Antibody Fv against an actinomycete plasmid replication activator: interface mutations, step by step

The target is a plasmid replication, integration and excision activator from Actinomycetes, and the sequence used here may be only one domain of it.

Target sequence: MAIQGPIPVTYAMVFPHGCYVVGEVEPVKDFDASAGGRFVQARDKQTGELVWQVAVMDGDPTLKPAQKTVAVKILAPVQPVPPQPMPGLPFTPVEFDGVSITPYVNAAGRLAYSIKVREMHAPRQNAQPVQTASSKASAGRDAA

The binder is an antibody Fv, a heavy and a light variable domain. Residues are numbered sequentially along each chain, so the numbers won't match Kabat.

Starting design, heavy then light: VH: EVQLVQSGAEVKKPGASVKVSCKASGYYIYMFVHYWVRQAPGQGLEWIGEIYQEEGKQNFNEKFKSRATLTVDTSTSTAYLELSSLRSEDTAVYYCARDSEEPYWGQGTLVTVSS VL: DIQMTQSPSSLSASVGDRVTITCKASQNIDGELAWFQQKPGKAPKGLIYSASSLESGVPSRFSGSGSGTDFTLTISSLQPEDFATYYCQQEYSKQPTFGQGTKVEIK

Modelled complex:
Amino acid sequence: MAIQGPIPVTYAMVFPHGCYVVGEVEPVKDFDASAGGRFVQARDKQTGELVWQVAVMDGDPTLKPAQKTVAVKILAPVQPVPPQPMPGLPFTPVEFDGVSITPYVNAAGRLAYSIKVREMHAPRQNAQPVQTASSKASAGRDAA
Amino acid sequence: EVQLVQSGAEVKKPGASVKVSCKASGYYIYMFVHYWVRQAPGQGLEWIGEIYQEEGKQNFNEKFKSRATLTVDTSTSTAYLELSSLRSEDTAVYYCARDSEEPYWGQGTLVTVSS
Amino acid sequence: DIQMTQSPSSLSASVGDRVTITCKASQNIDGELAWFQQKPGKAPKGLIYSASSLESGVPSRFSGSGSGTDFTLTISSLQPEDFATYYCQQEYSKQPTFGQGTKVEIK
């Protein structure tokens, strides 16, 4: 068995209890290529696509508070747009397509997983891709 | 919604260390670069360093590199600056900030170093 | 280190005045310059990034210009809330540095 690079998985394998958006979709900064305030957005090393990120809260009720929030990286040519919030609810459930994970050892010496996805959309049978964020204004600092 | 709340004022003697905390709320601290700036009384701003917890990367002003330690505790949503071998010149207000298009700043922590 | 020199170190002005503050870099920093406002007892607040781009929520009376080594912050019509100290910062290198500040006082 030769596992090379990210491991394709299903959404349900990562989020069997679902998840909810808890922030804005932000571009990922390429820390090494960015100097001072000059912002260079990271690109995925394997696909070359721009990398975005969003924080989600894991729907698993057994997780400790520190374990509930997870960063999800989205590979897309334009900024992904989350689904609209559900009327009258304080949270936005989401699902992801094209999910892969990369195991690594974090700074505390423990196993962790980087989560990458290709699309974000509302929960549904036979999910459809979420519209990309070409019309969404980001408040981030532009260090072009 | 985004807030950075820093620990209270500290008085230290020369040669001691200080650890300033910066508690983040309204966002996931792990995903963002945080940096520290200080301001001596009546003086301008001085950049100390930055930490990107998700990538395990840090960058320091060479002036502080041997004495400064930056950490992030994701479980408590808190960033820390520790400065060792304190001198009277280290008396300043220390600010944490989240790096973004519009930076969010903590309220500042006065550290006084006196004999 | 890239040194940033602001002029003047202080100035007095009246409400409605046009205020100009300059910042000179010790070497070329292209357009990688930010301007910050700081009021007494408060953390700095970003005004301008990339020499001329306004931060979100910053009034249009603030403007920035310049490239290379010479940069200018202009307040077209000074308001009571603009009395503060202003700092430039180069964002060109991995070692960001600030100017020494320009205090804008009420005349």
């Amino acid at each position: 068995m030769a596992i090379q690079g990210p491991i394709p998985v299903t959404y349900a394998m990562v989020f069997p209890h679902g998840c909810y958006v808890v922030g804005e979709v932000e571009p990922v900064k390429d820390f090494d290529a960015s100097a001072g305030g000059r912002f260079v957005q990271a690109r995925d090393k394997q696909t070359g696509e721009l990398v975005w990120q969003v924080a989600v809260m894991d729907g698993d009720p057994t997780l400790k508070p520190a374990q509930k929030t997870v960063a999800v990286k989205i590979l897309a040519p334009v900024q992904p747009v989350p689904p609209q919030p559900m009327p009258g609810l304080p949270f936005t459930p989401v699902e992801f397509d094209g999910v892969s994970i990369t195991p690594y050892v974090n700074a505390a010496g423990r196993l962790a997983y980087s989560i990458k996805v290709r699309e974000m959309h509302a929960p549904r049978q036979n999910a459809q891709p979420v519209q990309t964020a070409s019309s969404k204004a980001s408040a981030g600092r532009d260090a072009a | 919604e985004v807030q950075l709340v820093q620990s209270g004022a500290e008085v230290k003697k020369p040669g001691a260390s200080v650890k300033v905390s910066c508690k983040a709320s309204g966002y996931y601290i792990y995903m963002f670069v945080h940096y520290w700036v200080r301001q001596a009384p009546g003086q301008g701003l001085e950049w100390i360093g930055e930490i990107y917890q998700e990538e395990g990367k840090q960058n320091f002003n060479e002036k502080f590199k041997s004495r400064a330690t930056l950490t992030v505790d994701t479980s408590t949503s808190t960033a820390y600056l520790e400065l060792s071998s304190l001198r009277s010149e280290d008396t300043a207000v220390y600010y944490c900030a989240r790096d973004s298009e519009e930076p969010y700043w903590g309220q500042g922590t006065l550290v006084t170093v006196s004999s | 280190d890239i040194q940033m020199t602001q002029s003047p170190s202080s100035l007095s002005a009246s409400v409605g005045d046009r205020v100009t503050i300059t910042c000179k870099a010790s070497q070329n920093i292209d357009g990688e310059l930010a301007w910050f406002q700081q009021k007494p007892g408060k953390a700095p607040k970003g005004l301008i990034y990339s020499a001329s781009s306004l931060e979100s929520g910053v009034p249009s009376r603030f403007s920035g210009s310049g490239s290379g080594t010479d940069f200018t912050l202009t307040i077209s019509s000074l308001q009571p809330e603009d009395f503060a100290t202003y700092y430039c910062q180069q964002e060109y290198s991995k070692q960001p540095t600030f100017g020494q500040g320009t205090k804008v006082e009420i005349k």

The site combined three kinds of surface. One was a strand patch around the target's Gln53 to Ala55 and Thr69 to Lys73, mostly small or greasy side chains with a lysine at the edge. Another was a short helical stretch with Phe31 and Asp32. The third was a set of loops, including the small residues Ser34 to Gly37 and the basic Lys29 and Arg38. In the starting design, heavy Tyr28 and Met31 lay on the strands, several heavy CDR2 residues surrounded Phe31, and the light chain covered the Ser34 to Arg38 loop.

Nobody measured binding here: the structures and the effects described are all output from a structure prediction model. Each step was made on the template, meaning the best design up to that point.

Step 1. The mutation was heavy Glu50→Arg. Glu50, in CDR2, packed on the target's Phe31. For this target, the change was predicted to be unfavorable, by a plain margin, and the template stayed as it was. Arg50 still packed on Phe31, added Ala35, and its side chain hydrogen-bonded to the backbone of Phe31 and Ser34. However, light Lys94 lost its own hydrogen bonds to those same two backbones. Arg50 also sat near the target's Lys29, so repulsion between like charges probably contributed.

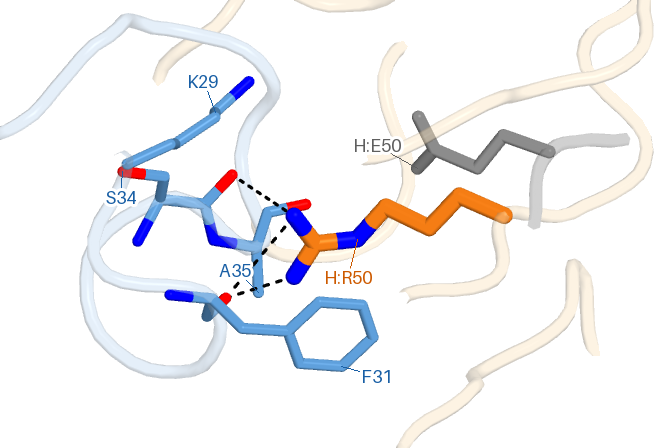
Close-up of heavy Glu50→Arg with target residues Lys29, Phe31, Ser34 and Ala35; the old side chain is gray, the new one orange and the target blue. In every panel, a dashed line is a polar contact in that particular model; some don't hold up in repeat predictions, and the text doesn't count them.

Step 2. Three mutations came together: heavy Tyr30→Phe + heavy Asp99→Gly + light Glu91→Gln. Tyr30 (CDR1) hydrogen-bonded to the target's Tyr104, Asp99 (CDR3) formed a salt bridge with Lys29, and light Glu91 (CDR3) packed on Gly37. Predicted binding improved plainly over the template, so all three were carried forward. Phe30 now packed on Val70 and Ala71, Gly99 had only marginal contact with Lys29 and Phe39, and Gln91 packed on Gly37 and Arg38. Heavy Tyr35 also gained packing on Gly36 and Gly37. A greasy ring suits Val70 and Ala71, which may have helped, but the three changes weren't separated.

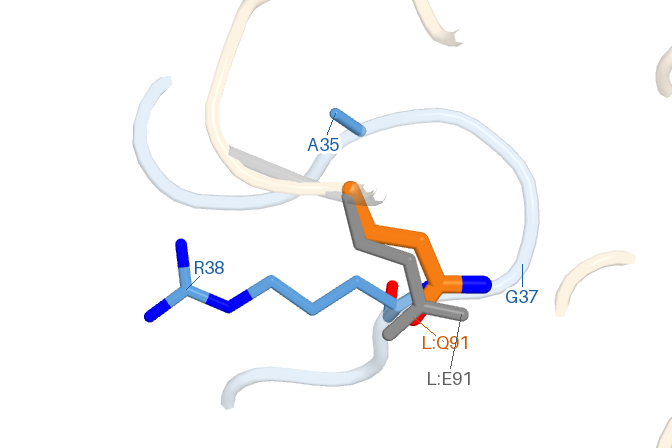
Close-up of light Glu91→Gln with target residues Ala35, Gly37 and Arg38, the old binder laid onto the new pose.

Step 3. The mutations were heavy Tyr35→Gln + heavy Gly99→Val + light Pro96→Asp. Tyr35 packed on the target's Gly36 and Gly37, Gly99 made little contact, and light Pro96 packed on Ala35. With all three present, the binder's hold on the target was predicted to loosen by a large margin, and the template was kept. Gln35 was left with a marginal contact to Gly37. Val99 packed on Lys29 and Gly37, and Asp96 gained side-chain hydrogen bonds to the backbone of Gly36 and Gly37. Light Lys94 lost its hydrogen bonds to Phe31 and Ser34. The new contacts apparently didn't make up for those losses, though no single mutation can be blamed.

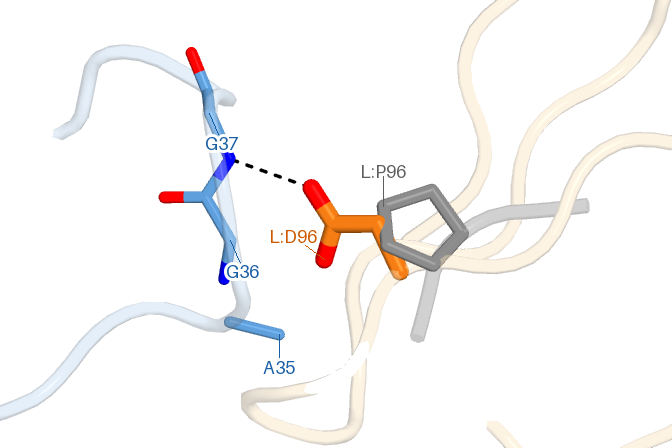
Close-up of light Pro96→Asp with target residues Ala35, Gly36 and Gly37.

Step 4. A single mutation, heavy Glu54→Gln, in CDR2. Glu54 had only light contact with the target's Ala71, Lys73 and Tyr104. Upon this change, the complex was predicted to form far less readily, and the template was retained. The model gave no reliable placement for Gln54, so there were no new contacts to read. Glutamine is close to glutamate in size but has no charge, so the likely loss was attraction to Lys73.

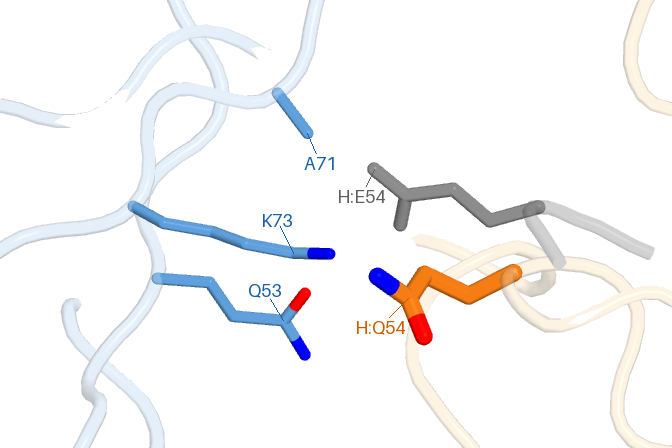
Close-up of heavy Glu54→Gln with target residues Gln53, Ala71 and Lys73, the variant laid onto the earlier design's pose.

Step 5. The mutations were heavy Met31→Lys + heavy Tyr52→Phe + heavy Glu101→Asp. Met31 packed on the target's Gln53, Val54, Ala55 and Ala71, and its backbone hydrogen-bonded to Gln53. Tyr52 packed on Phe31, and Glu101 on Phe39. Adding these to the binder was expected to make binding much weaker, so none was kept. The modelled pose was too uncertain to give contacts. A charged lysine in place of methionine fits poorly against such a greasy patch and is a plausible cause, but the other two mutations weren't tested apart from it.

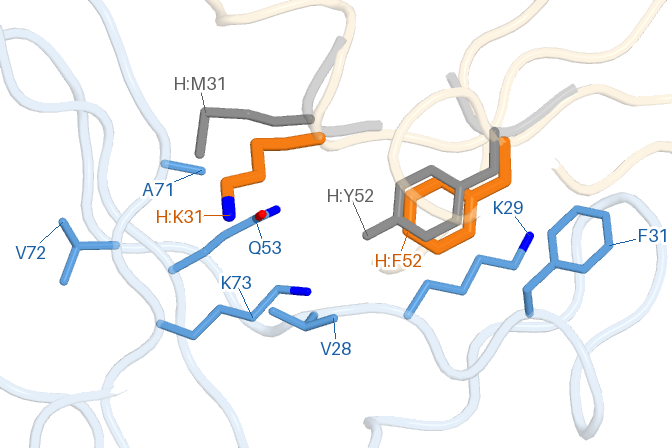
Close-up of heavy Met31→Lys and heavy Tyr52→Phe with target residues Val28, Lys29, Phe31, Gln53, Ala71, Val72 and Lys73, the variant laid onto the earlier design's pose.

Step 6. The pair was heavy Tyr28→Phe + light Glu32→Ala. Tyr28 packed on the target's Val22, Ala55 and Thr69, while light Glu32 (CDR1) packed on Arg38 and formed a salt bridge with it. In this binder, the pair was predicted to reduce binding, a plain loss, and the template stood. Phe28 kept all three of the tyrosine's packing contacts, whereas Ala32 had no steady contact at all. The lost salt bridge to Arg38 is the likelier reason, although the pair alone can't prove it.

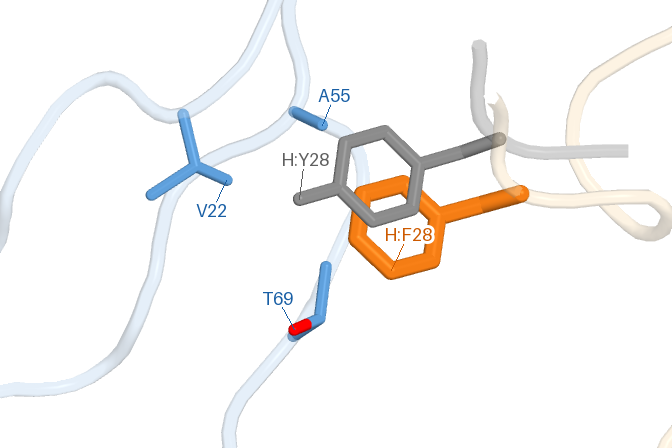
Close-up of heavy Tyr28→Phe with target residues Val22, Ala55 and Thr69.

Step 7. The mutations were heavy Glu54→Trp + heavy Lys57→Arg + heavy Ser100→Gly. Glu54 sat near Ala71, Lys73 and Tyr104. Lys57 packed on the target's Phe31 and formed a salt bridge with Asp32, and Ser100 just reached Phe39. Against this target, the combination was predicted to be strongly unfavorable, and it was dropped. Again no dependable pose came out. Trp54, like Gln54 in step 4, lacks the negative charge facing Lys73, which may explain much of the loss.

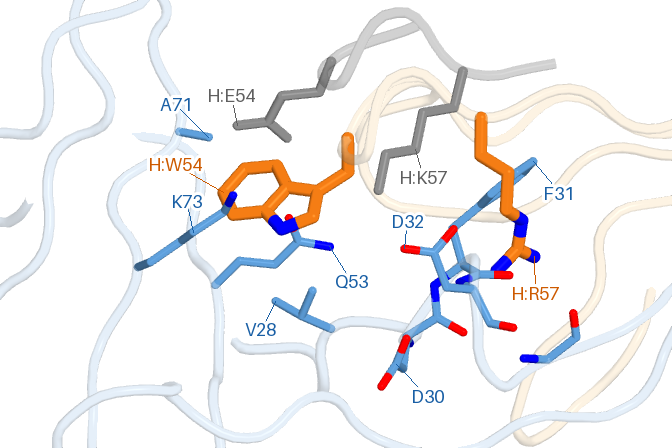
Close-up of heavy Glu54→Trp and heavy Lys57→Arg with target residues Val28, Asp30, Phe31, Asp32, Ser34, Gln53, Ala71 and Lys73, the variant laid onto the earlier design's pose.

Step 8. The mutations were heavy Phe30→Leu + heavy Phe32→Val + heavy Ser100→Thr. Phe30 packed on the target's Val70 and Ala71, Phe32 packed on Glu26, and Ser100 was at the edge of Phe39. Predicted binding deteriorated sharply versus the template, which was left unchanged. Leu30 held no steady contact, Val32 only grazed Glu26 and Gln53, and Thr100 did little more near Glu26 and Phe39. Tyr28 shifted onto Val70 and Ala71, and Tyr35 lost both glycines. The smaller side chains probably left the CDR1 surface underfilled, with the share of each unknown.

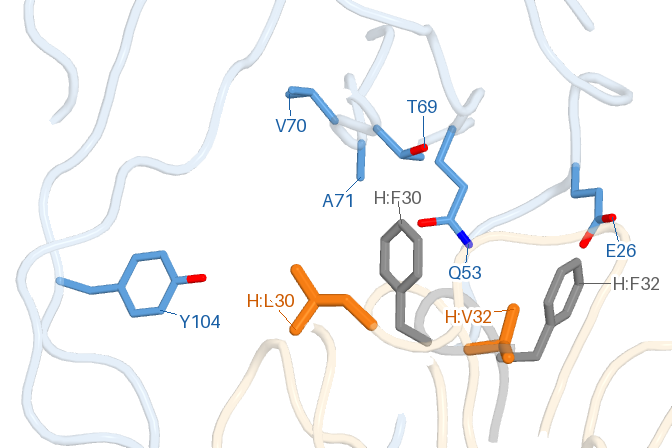
Close-up of heavy Phe32→Val and heavy Phe30→Leu with target residues Glu26, Gln53, Thr69, Val70, Ala71 and Tyr104.

Step 9. The mutations were heavy Tyr28→Leu + heavy Tyr35→Phe + heavy Glu55→Arg. Tyr28 packed on Val22, Ala55 and Thr69, Tyr35 on Gly36 and Gly37, and Glu55 formed a salt bridge with the target's Lys73. With these present, the binder's hold was predicted to stay about the same, and the template was not replaced. Leu28 kept Ala55 and Thr69 but not Val22, Phe35 had no steady contact, and Arg55 was only marginally near Lys73. Heavy Glu54 formed a salt bridge with Lys73 instead, which may have offset the losses.

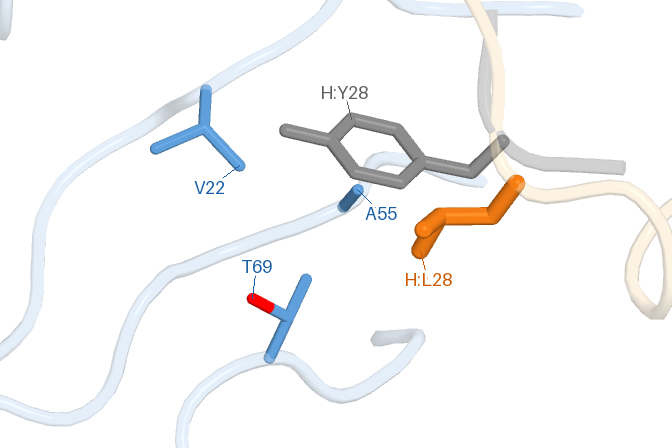
Close-up of heavy Tyr28→Leu with target residues Val22, Ala55 and Thr69.

Step 10. The mutations were heavy Tyr28→Leu + heavy Tyr35→Ser + light Pro96→Asp. The old residues made the contacts already described: Tyr28 with Val22, Ala55 and Thr69, Tyr35 with the two glycines, and Pro96 with Ala35. Upon these changes, the complex was predicted to form far less readily, and the template remained. No trustworthy pose was available to explain why. Leu28 had been tolerated in step 9, so suspicion falls more on Ser35 and Asp96, without separating them.

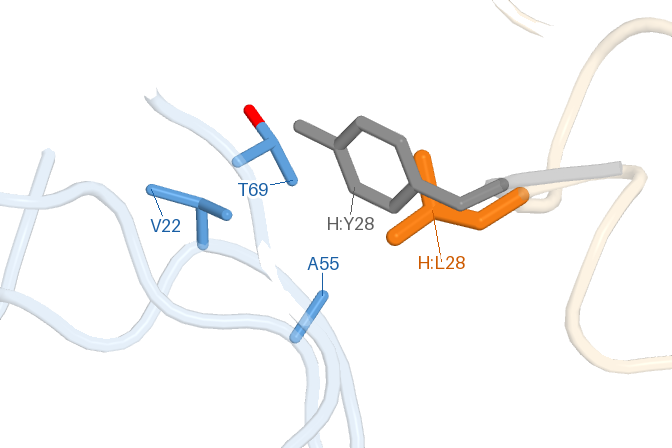
Close-up of heavy Tyr28→Leu with target residues Val22, Ala55 and Thr69.

Step 11. A single mutation, heavy Gln53→Tyr, in CDR2. Gln53 of the heavy chain had no steady contact with the target. Adding the tyrosine was expected to make binding plainly tighter, and it became part of the template. Tyr53 packed on the target's Asn106, Ala107 and Ala108, with a backbone-to-backbone hydrogen bond to Ala107. A large aromatic side chain probably covered a surface that glutamine had left unused.

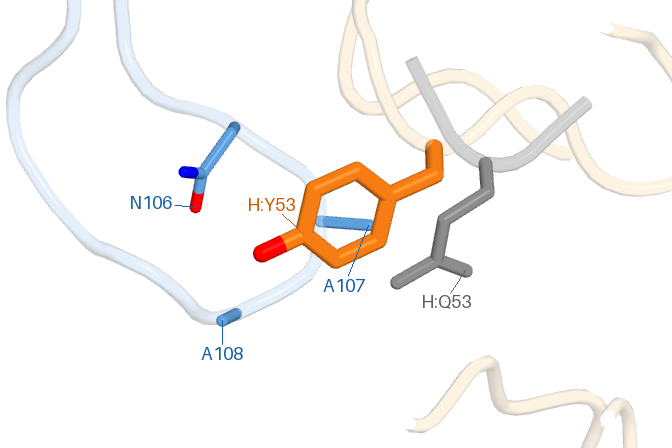
Close-up of heavy Gln53→Tyr with target residues Asn106, Ala107 and Ala108.

Step 12. Heavy Tyr28→Phe, this time alone. Tyr28 still packed on Val22, Ala55 and Thr69. In this binder, the mutation was not predicted to alter binding appreciably, and the template kept its tyrosine. Phe28 packed on the same three residues, and heavy Glu101 picked up Pro27. The aromatic ring seems to matter here more than the hydroxyl. This also strengthens the case against the Glu32 change in step 6.

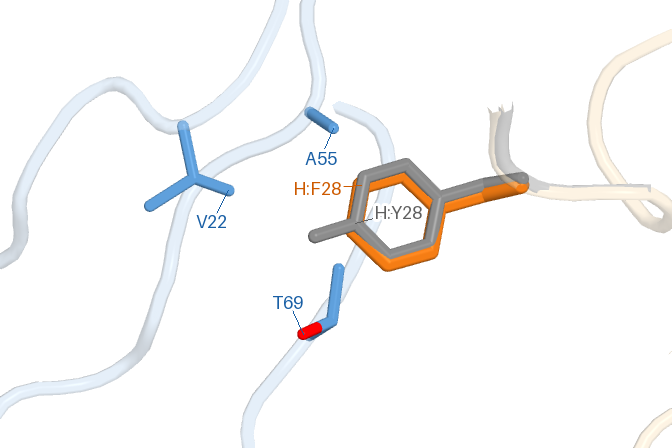
Close-up of heavy Tyr28→Phe with target residues Val22, Ala55 and Thr69.

Step 13. The pair was heavy Gln58→Leu + light Ser93→Thr. Gln58 had slight contact with the target's Phe31, and light Ser93 slight contact with Ala35. For this target, the pair was predicted to be favorable, by a plain margin, and both mutations were carried forward. Leu58 and Thr93 touched their neighbors no more than before. Elsewhere, heavy Glu50 gained packing on Ala35 and Glu101 on Pro27. The contacts don't really explain the gain, and the two mutations weren't separated.

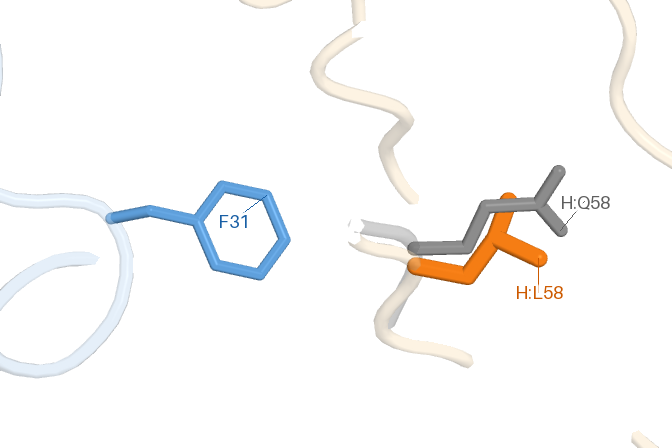
Close-up of heavy Gln58→Leu with target residue Phe31.

Step 14. The pair was heavy Glu50→Asp + heavy Glu55→Arg. Glu50 packed on Phe31 and Ala35, and its side chain hydrogen-bonded to the backbone of Gly36. Glu55 lay loosely near the target's Lys73, Tyr104 and Val105. Predicted binding deteriorated greatly versus the template, so neither was kept. Asp50 kept Phe31 and the Gly36 hydrogen bond but lost Ala35. Arg55 hydrogen-bonded to Ser114 yet sat close to Lys73, and light Lys94 lost its hydrogen bonds to Phe31 and Ser34. The shorter Asp50 reached less of the loop, which may be part of the reason.

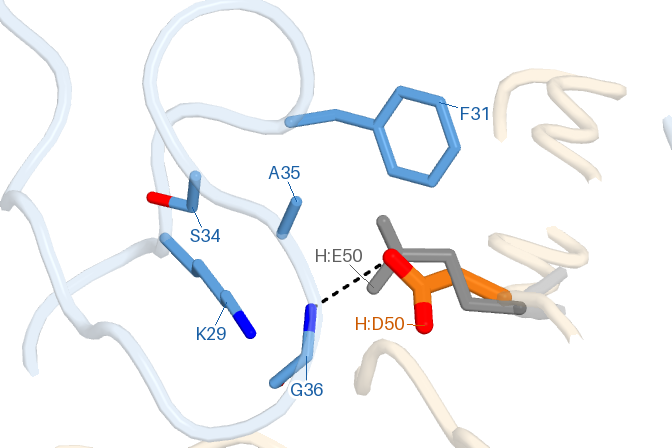
Close-up of heavy Glu50→Asp with target residues Lys29, Phe31, Ser34, Ala35 and Gly36.

Step 15. The pair was heavy Tyr28→Phe + heavy Gly56→Val. Tyr28 made its usual contacts, and Gly56 (CDR2) sat close to the target's Val105, Asn106 and Ala107 with little real contact. With both present, the binder's hold was predicted to loosen greatly, and the template stood. The pose was too uncertain to interpret. Since Phe28 alone had been neutral in step 12, Val56 is the likelier problem, perhaps because its added bulk didn't fit there.

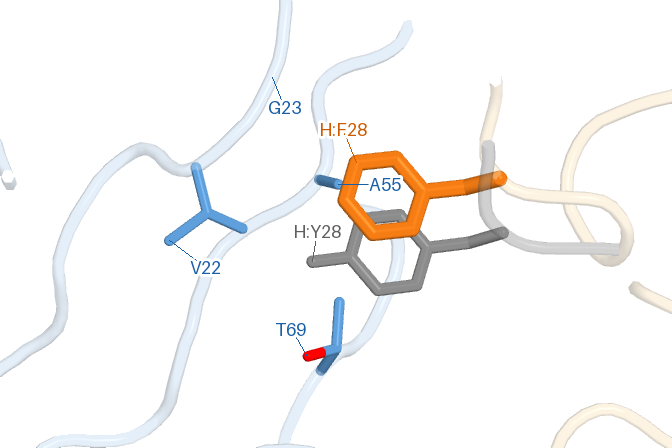
Close-up of heavy Tyr28→Phe with target residues Val22, Gly23, Ala55 and Thr69.

The best design overall was therefore the one from step 13, carrying the mutations of steps 2, 11 and 13. It was predicted to bind far better than the starting design.

Final design, heavy then light: VH: EVQLVQSGAEVKKPGASVKVSCKASGYYIFMFVHYWVRQAPGQGLEWIGEIYYEEGKLNFNEKFKSRATLTVDTSTSTAYLELSSLRSEDTAVYYCARGSEEPYWGQGTLVTVSS VL: DIQMTQSPSSLSASVGDRVTITCKASQNIDGELAWFQQKPGKAPKGLIYSASSLESGVPSRFSGSGSGTDFTLTISSLQPEDFATYYCQQQYTKQPTFGQGTKVEIK

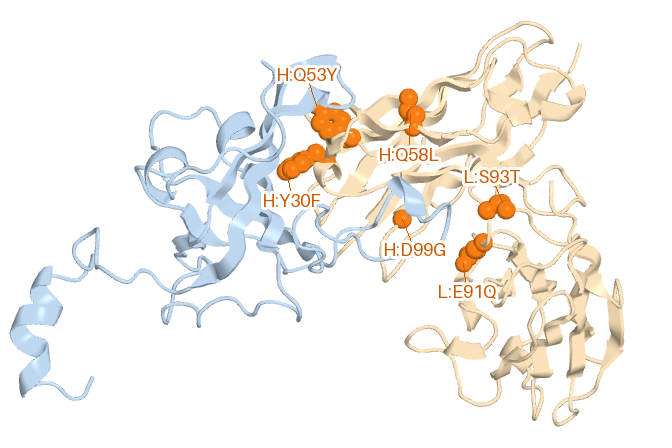
The whole final complex, target pale blue and binder pale orange, with the side chains that differ from the start shown as orange spheres.

What does this target want from a binder? On the strand patch, the predictions favor greasy or aromatic heavy CDR1 side chains: an aromatic at 28, Phe at 30 and Met at 31. Leu28 gave mixed results in combinations, and the cases against Leu30 and Lys31 also rest on grouped mutations. In heavy CDR2, Glu54 should stay acidic to face Lys73; its loss was costly even alone. Tyr53 is the clearest single gain, covering Asn106 to Ala108, and Gly56 is best left small. Glu50 outperformed Arg on its own and probably Asp too, while Arg55 remains unresolved.

Around the Ser34 to Arg38 loop, the predictions favor an aromatic at heavy 35, light Glu32 to pair with Arg38, and light Pro96 over Asp, the last two judged only from combinations. Light Lys94 was never mutated, but its hydrogen bonds to Phe31 and Ser34 disappeared in three losing variants, so they look worth protecting. Above all, avoid placing positive charge near Lys29 or Lys73, or removing the negative charge that faces Lys73.